Scientist: The target is a bacterial Holliday junction resolvase.

Target sequence: MAKGNYYKYKTKKFFEEQGYSVDFLERTYRVYAKGKLIPVKKDVFASDVLAMGNGEIIFVQVKGGKSTTGINIKKAIEEFNKYPFPDYVKRIIVIWRERAREPELLEVNNETLNTTTGNT

Starting binder sequence: SPVFEENLRELEKLADSIIDSIREEMGGKISDEQIDELRETMSKQVKDLAKELKEKGEELDEEAEES

A model of the two together, with the target as the first chain:
Amino acid sequence: MAKGNYYKYKTKKFFEEQGYSVDFLERTYRVYAKGKLIPVKKDVFASDVLAMGNGEIIFVQVKGGKSTTGINIKKAIEEFNKYPFPDYVKRIIVIWRERAREPELLEVNNETLNTTTGNT
Amino acid sequence: SPVFEENLRELEKLADSIIDSIREEMGGKISDEQIDELRETMSKQVKDLAKELKEKGEELDEEAEES
Repeated sequence: MAKGNYYKYKTKKFFEEQGYSVDFLERTYRVYAKGKLIPVKKDVFASDVLAMGNGEIIFVQVKGGKSTTGINIKKAIEEFNKYPFPDYVKRIIVIWRERAREPELLEVNNETLNTTTGNT
Repeated sequence: SPVFEENLRELEKLADSIIDSIREEMGGKISDEQIDELRETMSKQVKDLAKELKEKGEELDEEAEES
């Protein structure tokens, strides 16, 4: 299993155990370059995963391994905020810290930008 | 460009599929107006993603010319 896919599958299982249906939002597209079609992967709608269930719609970014740094988490928040979603859609960053038994969940909205203290 | 148009079409289909799934999950809890709002937001992202894919192809061509 590719490293990036490992944490996506852990996240899928985490939400499925809570009654959500889960789709992956990374897709492979083709671009024409150098006289041929070259595959390119893209995260759609700023998200790795879409979780639906329990009357909720959740767009999810997944961070694990090397991607759990504060810089990468801040970038994920910025990506979510680039396109304001309606309030009834949840946007969550799922963080798999090394040796953690459970993921950390960071809900992103206009009022919870966690970088307002000491970061300019 | 046939590849650009195909990518755009595929992204639009994905957006529509997601909207259908959201409508099914939310049922009567979401109005047609709320769905239209989400569709507009997703449409902007689809257009931006299609542009990113086109720019990636141009970037790859520039790298090949520098080699």

Colleague: All structures and binding effects here are computed predictions, with no experimental test behind them.

Scientist: What does Ile18Thr do? In the binder's first helix, Ile18 packs against target Leu25, Phe45 and Leu50.

Colleague: Predicted affinity is essentially unchanged, so the baseline stays. The smaller threonine only grazes those residues, but new contacts elsewhere, including binder Ala15 against target Phe45, may compensate.

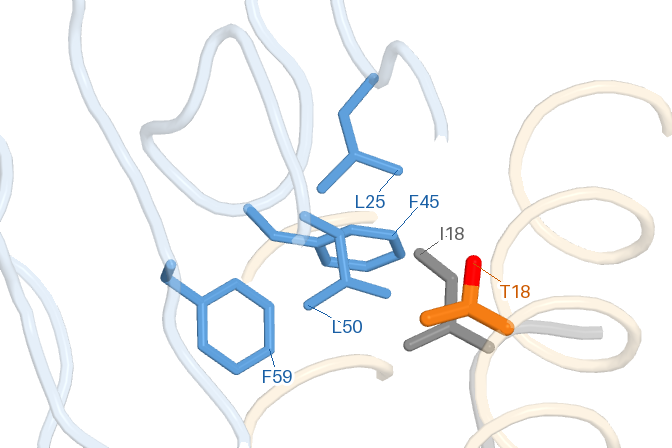
Ile18Thr beside target Leu25, Phe45, Leu50 and Phe59, with the old side chain gray, the new one orange and target residues blue. In every panel, a dashed line is a polar contact in that particular model; the description keeps to bonds found in a majority of the models.

Scientist: And Leu53Ile, in the second helix? The leucine lies against target Tyr29, Val31, Val40 and Lys42.

Colleague: It ranks about level and is not kept. Isoleucine retains Tyr29 and Lys42 but misses the valines, which suggests that those contacts are dispensable.

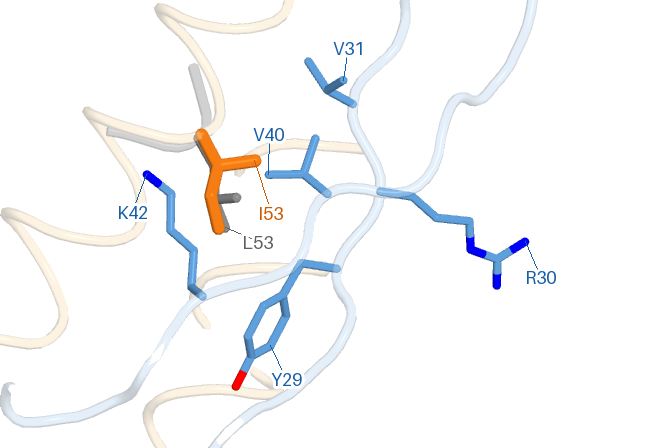
Leu53Ile with target Tyr29, Arg30, Val31, Val40 and Lys42.

Scientist: What about Leu11Arg, Ile30Leu and Met42Ile together? Leu11 touches target Tyr29 and Val44, Ile30 in the connecting loop touches target Tyr88, and Met42 meets target Phe45.

Colleague: The modelled interaction gets weaker. Binder Leu30 and Ile42 keep their partners, while Arg11 loses target Tyr29. That loss may matter, though the edits cannot be separated.

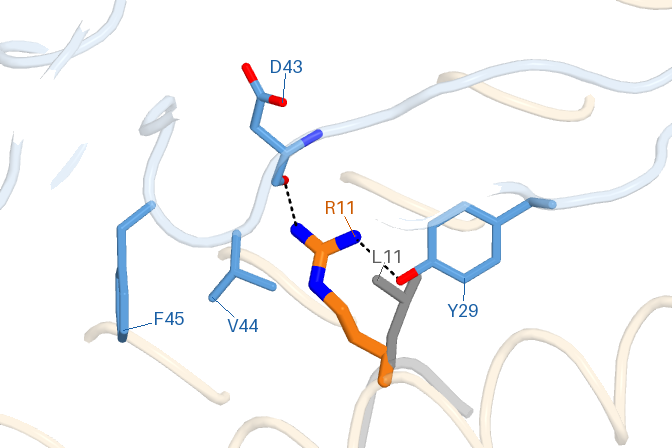
Leu11Arg with target Tyr29, Asp43, Val44 and Phe45.

Scientist: Take Gln45Ala, Leu53Tyr and Ala64Gln. Gln45 rests on target Phe45, Tyr83 and Phe85, Leu53 on the patch around target Tyr29, and Ala64 on target Lys34.

Colleague: This design ranks worse. Binder Ala45 no longer reaches target Phe85, Tyr53 loses target Lys42, and Gln64 keeps its contact. Thinner packing on the aromatic rings is one possible cause.

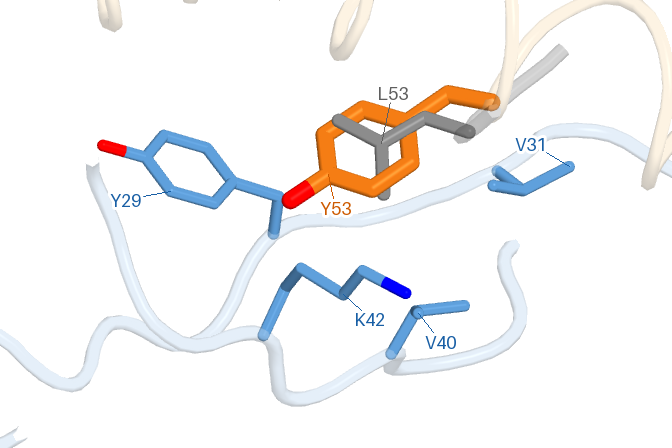
Leu53Tyr with target Tyr29, Val31, Val40 and Lys42.

Scientist: How does Gln34Arg fare? Early in the second helix, Gln34 packs on target Tyr88 and hydrogen-bonds to it through the backbone.

Colleague: It is predicted to improve binding and becomes the baseline. Arginine preserves both interactions and adds a salt bridge to target Asp87. Its long, positive side chain probably suits a loop that offers an acid beside a ring.

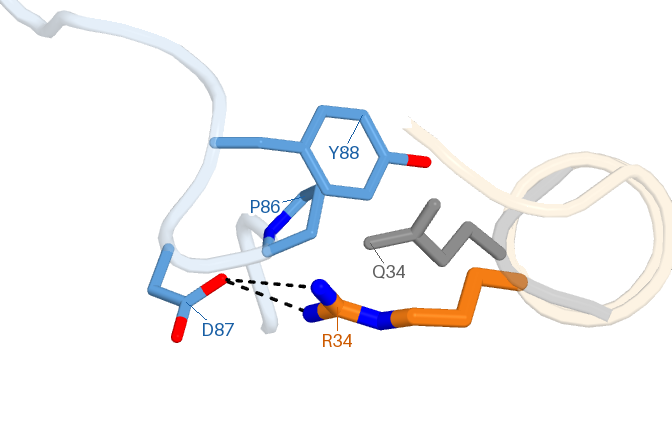
Gln34Arg with target Pro86, Asp87 and Tyr88.

Scientist: Consider Lys29Leu with Leu60His. Lys29, in the loop, hydrogen-bonds to the backbone of target Gly55, and Leu60 touches target Ala33.

Colleague: The predicted effect is negative. Binder His60 keeps target Ala33 and adds Lys34, but leucine's side chain cannot hydrogen-bond and hardly reaches Gly55. Either the missing bond or the more polar histidine could be responsible.

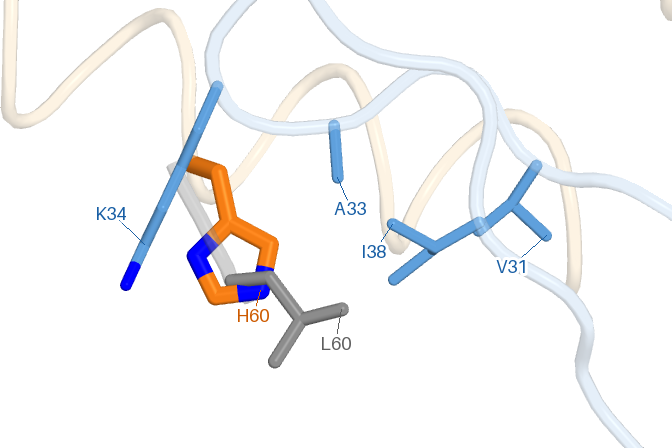
Leu60His with target Val31, Ala33, Lys34 and Ile38.

Scientist: What happens with Glu10Trp and Arg34Tyr? Glu10 brushes target Tyr29, while Arg34 engages target Asp87 and Tyr88.

Colleague: Predicted affinity is lower. Binder Trp10 merely grazes target Thr28. Tyr34 holds on to target Tyr88 but cannot form the salt bridge, a plausible cost, although the tryptophan may contribute.

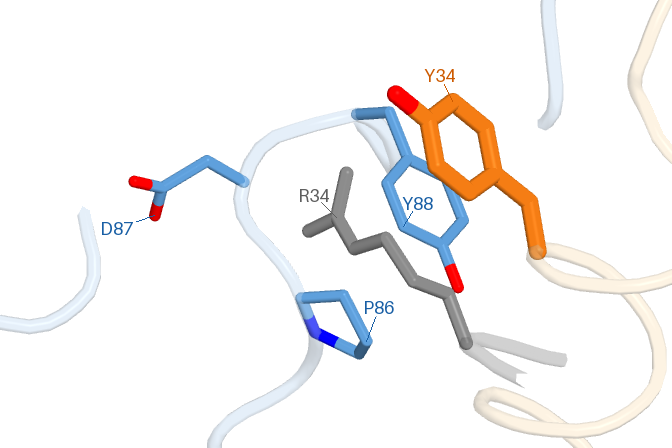
Arg34Tyr with target Pro86, Asp87 and Tyr88.

Scientist: And Val3Met, Ile30Val and Arg34Phe? Val3 skims target Arg30, Val31, Tyr32 and Leu37. Ile30 and Arg34 both lean on target Tyr88, with Arg34 also pairing with Asp87.

Colleague: The combination is predicted to impair binding. Binder Met3 packs more closely, and Phe34 spreads over target Ile57, Pro86, Tyr88 and Val89. However, the salt bridge goes and binder Val30 has no stable partner, so the extra nonpolar contact apparently falls short of compensating.

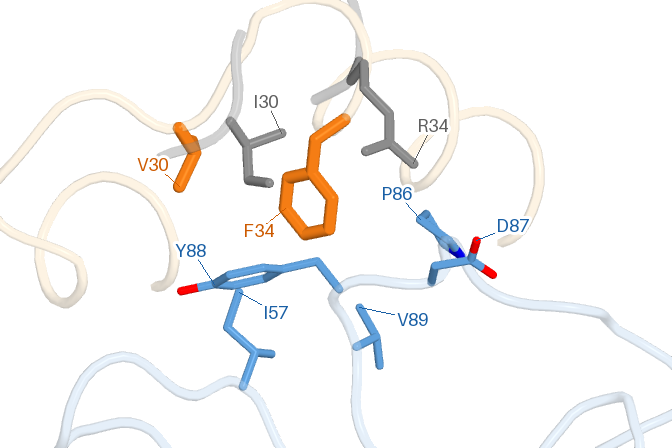
Arg34Phe and Ile30Val with target Ile57, Pro86, Asp87, Tyr88 and Val89.

Scientist: What about Leu14Ala alone? Leu14, in the first helix, packs against target Arg27 and Val44.

Colleague: It ranks worse than the baseline. Alanine loses Val44 and only brushes target Arg27 and Tyr29. This position likely needs enough bulk to span the gap to the target.

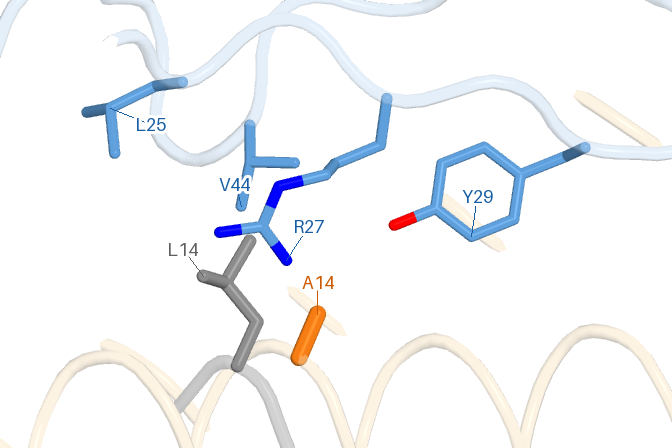
Leu14Ala with target Leu25, Arg27, Tyr29 and Val44.

Scientist: Suppose Leu14Arg comes with Glu25Lys and Glu52Asn. Leu14 has those same partners. Glu25 touches target Gly53, Gly55 and Ile57 and hydrogen-bonds to the backbone of Asn54 and Gly55, while Glu52 pairs with target Lys42.

Colleague: The modelled interaction weakens. Binder Arg14 bonds to the backbone of target Phe24 but brings positive charge near Arg27. Binder Lys25 shifts to target Ser21 and Met52, and the salt bridges to target Lys42 and Asp87 both disappear. Repulsion and lost charge pairing may share the blame.

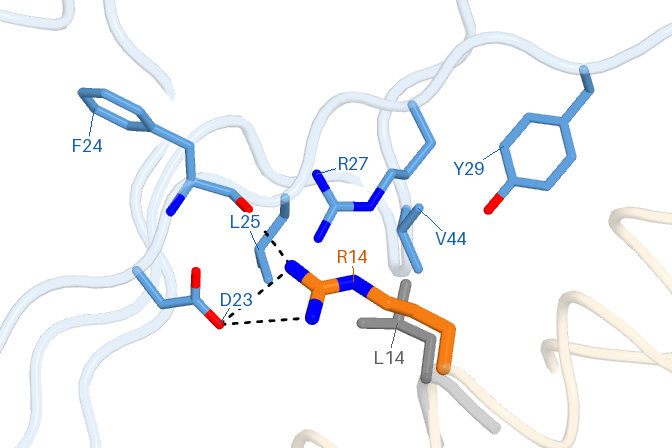
Leu14Arg with target Asp23, Phe24, Leu25, Arg27, Tyr29 and Val44.

Scientist: How about Ile35Leu and Leu60Met? Ile35 scarcely meets target Tyr88, and Leu60 sits on target Ala33.

Colleague: Predicted binding holds steady, and neither edit is kept. Binder Leu35 remains peripheral, while Met60 also reaches target Ile38. These similar nonpolar side chains seem roughly interchangeable here.

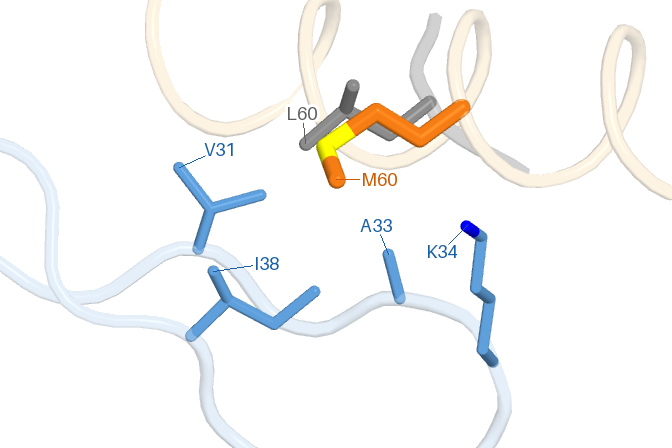
Leu60Met with target Val31, Ala33, Lys34 and Ile38.

Scientist: What does Ala15Tyr do? The alanine has only a glancing contact with target Phe45.

Colleague: The predicted effect is neutral, leaving the baseline in place. Tyrosine packs against target Val44 and Phe45, but binder Gln45 loses its own contact with that ring, so one contact may simply replace another.

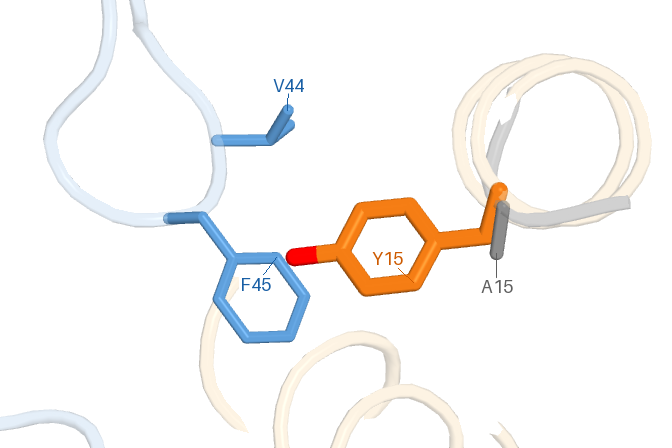
Ala15Tyr with target Val44 and Phe45.

Scientist: And Ile22Leu with Gln45His? Ile22 touches target Ile57, and in this baseline Gln45 touches target Phe45 and Tyr83.

Colleague: Predicted affinity is higher, and both join Arg34 in the baseline. Binder Leu22 reaches target Met52 and Tyr88 as well as Ile57. His45 keeps the glutamine's partners, offering them a flat ring. Broader nonpolar packing or a better fit among the aromatics could explain the gain, and neither edit is tested alone.

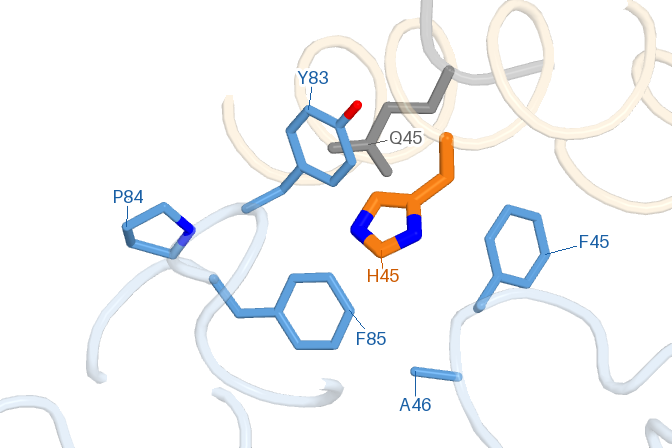
Gln45His with target Phe45, Ala46, Tyr83, Pro84 and Phe85.

Scientist: Take Leu11Asn and Glu37Ser. Leu11 lies on target Tyr29 and Val44, and Glu37 just brushes target Pro86.

Colleague: The design ranks about the same and is set aside. Binder Ser37 stays marginal. Asn11 gives up target Val44 but packs on Tyr29 and hydrogen-bonds to it. The earlier arginine lost that tyrosine, so keeping it may matter more than being nonpolar.

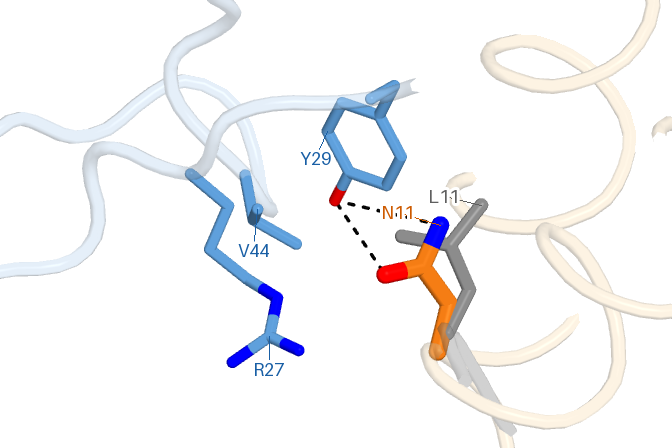
Leu11Asn with target Arg27, Tyr29 and Val44.

Scientist: What about Thr41Leu and Asp48Ile? Thr41 lightly touches target Tyr83, Pro84 and Pro86, while Asp48 packs on Tyr83 and hydrogen-bonds to it.

Colleague: The pair is predicted to impair binding. Binder Leu41 settles against the prolines, but Ile48 makes no lasting contact. Losing the polar link to target Tyr83 may outweigh the added packing, and some first-helix contacts slip too.

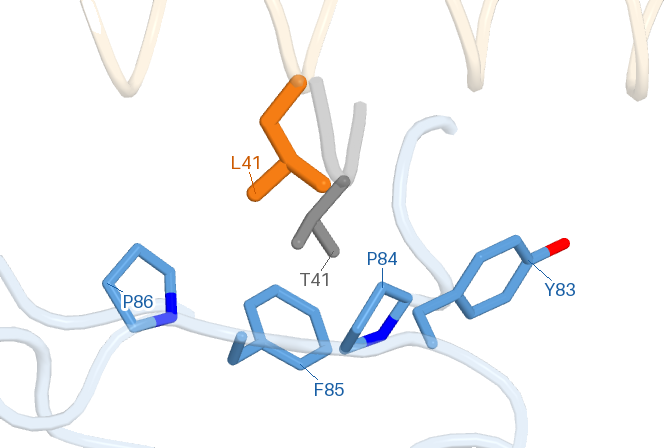
Thr41Leu with target Tyr83, Pro84, Phe85 and Pro86.

Scientist: Consider Leu14Phe, Glu25Asn and Leu49Gln. Leu14 now touches target Arg27, Val44 and Phe45. Glu25 meets target Met52, Gly53 and Gly55, with hydrogen bonds to the backbone of Asn54 and Gly55. Leu49 rests on target Lys42 and Val44.

Colleague: The modelled interaction gets stronger, and all three edits are kept. Binder Phe14 covers target Leu25, Arg27 and Val44, consistent with a site that favors uncharged bulk. Asn25 trades the backbone bonds for a hydrogen bond to target Ser21 and still touches Met52. Gln49 keeps the leucine's partners, adds target Phe45 and Tyr83, and bonds to the Phe45 backbone. Any of these may contribute.

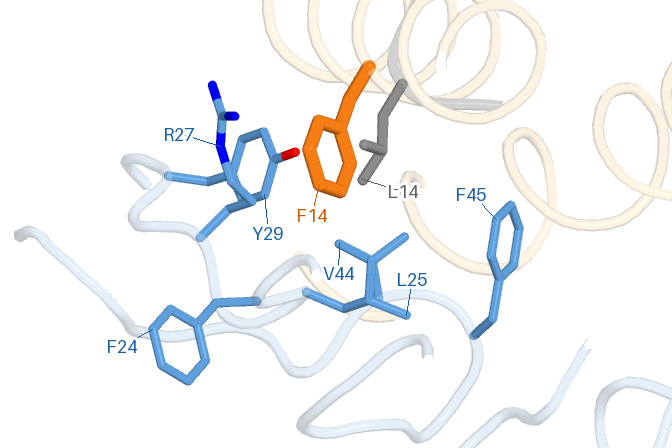
Leu14Phe with target Phe24, Leu25, Arg27, Tyr29, Val44 and Phe45.

Scientist: Which design is best overall?

Colleague: That one, carrying Leu14Phe, Ile22Leu, Glu25Asn, Gln34Arg, Gln45His and Leu49Gln. It ranks far better than the start, and its interface is predicted with confidence.

Final binder sequence: SPVFEENLRELEKFADSIIDSLRENMGGKISDERIDELRETMSKHVKDQAKELKEKGEELDEEAEES

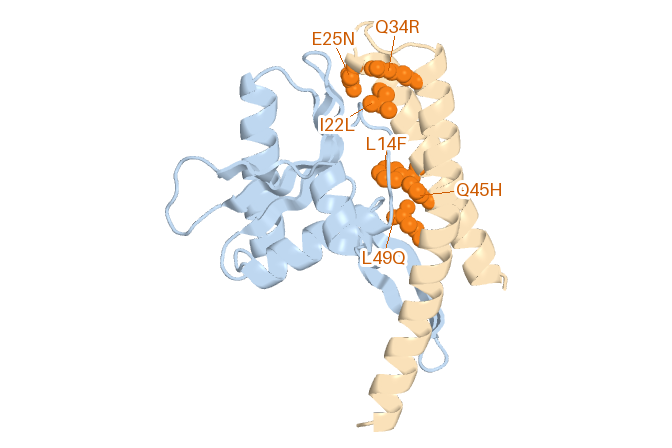
The final complex, with the target pale blue, the binder pale orange and side chains that differ from the start as orange spheres.

Scientist: So what does this target want from a binder?

Colleague: The predictions favor two helices covering a largely nonpolar surface. On the first, binder position 14 suits a large, uncharged side chain against target Leu25, Arg27 and Val44, and Leu22 fits against target Met52 and Ile57. On the second, binder Leu38, Met42, His45 and Val46 cover the region of target Phe45 and Phe85. Binder positions 11, 18, 53 and 60 tolerate some variation.

Polar groups are favored where they find partners: binder Asn25 with target Ser21, Gln49 with the target Phe45 backbone, and Glu52 with target Lys42. Arg34 is the only gain isolated to one edit, although the final model retains its target Tyr88 contacts without the Asp87 salt bridge.

The predictions argue against shrinking binder position 14. Less certainly, because the edits come in groups, they disfavor positive charge there, aromatics replacing Arg34, and nonpolar replacements for Lys29 or Asp48. Extra contact alone does not reliably raise predicted affinity.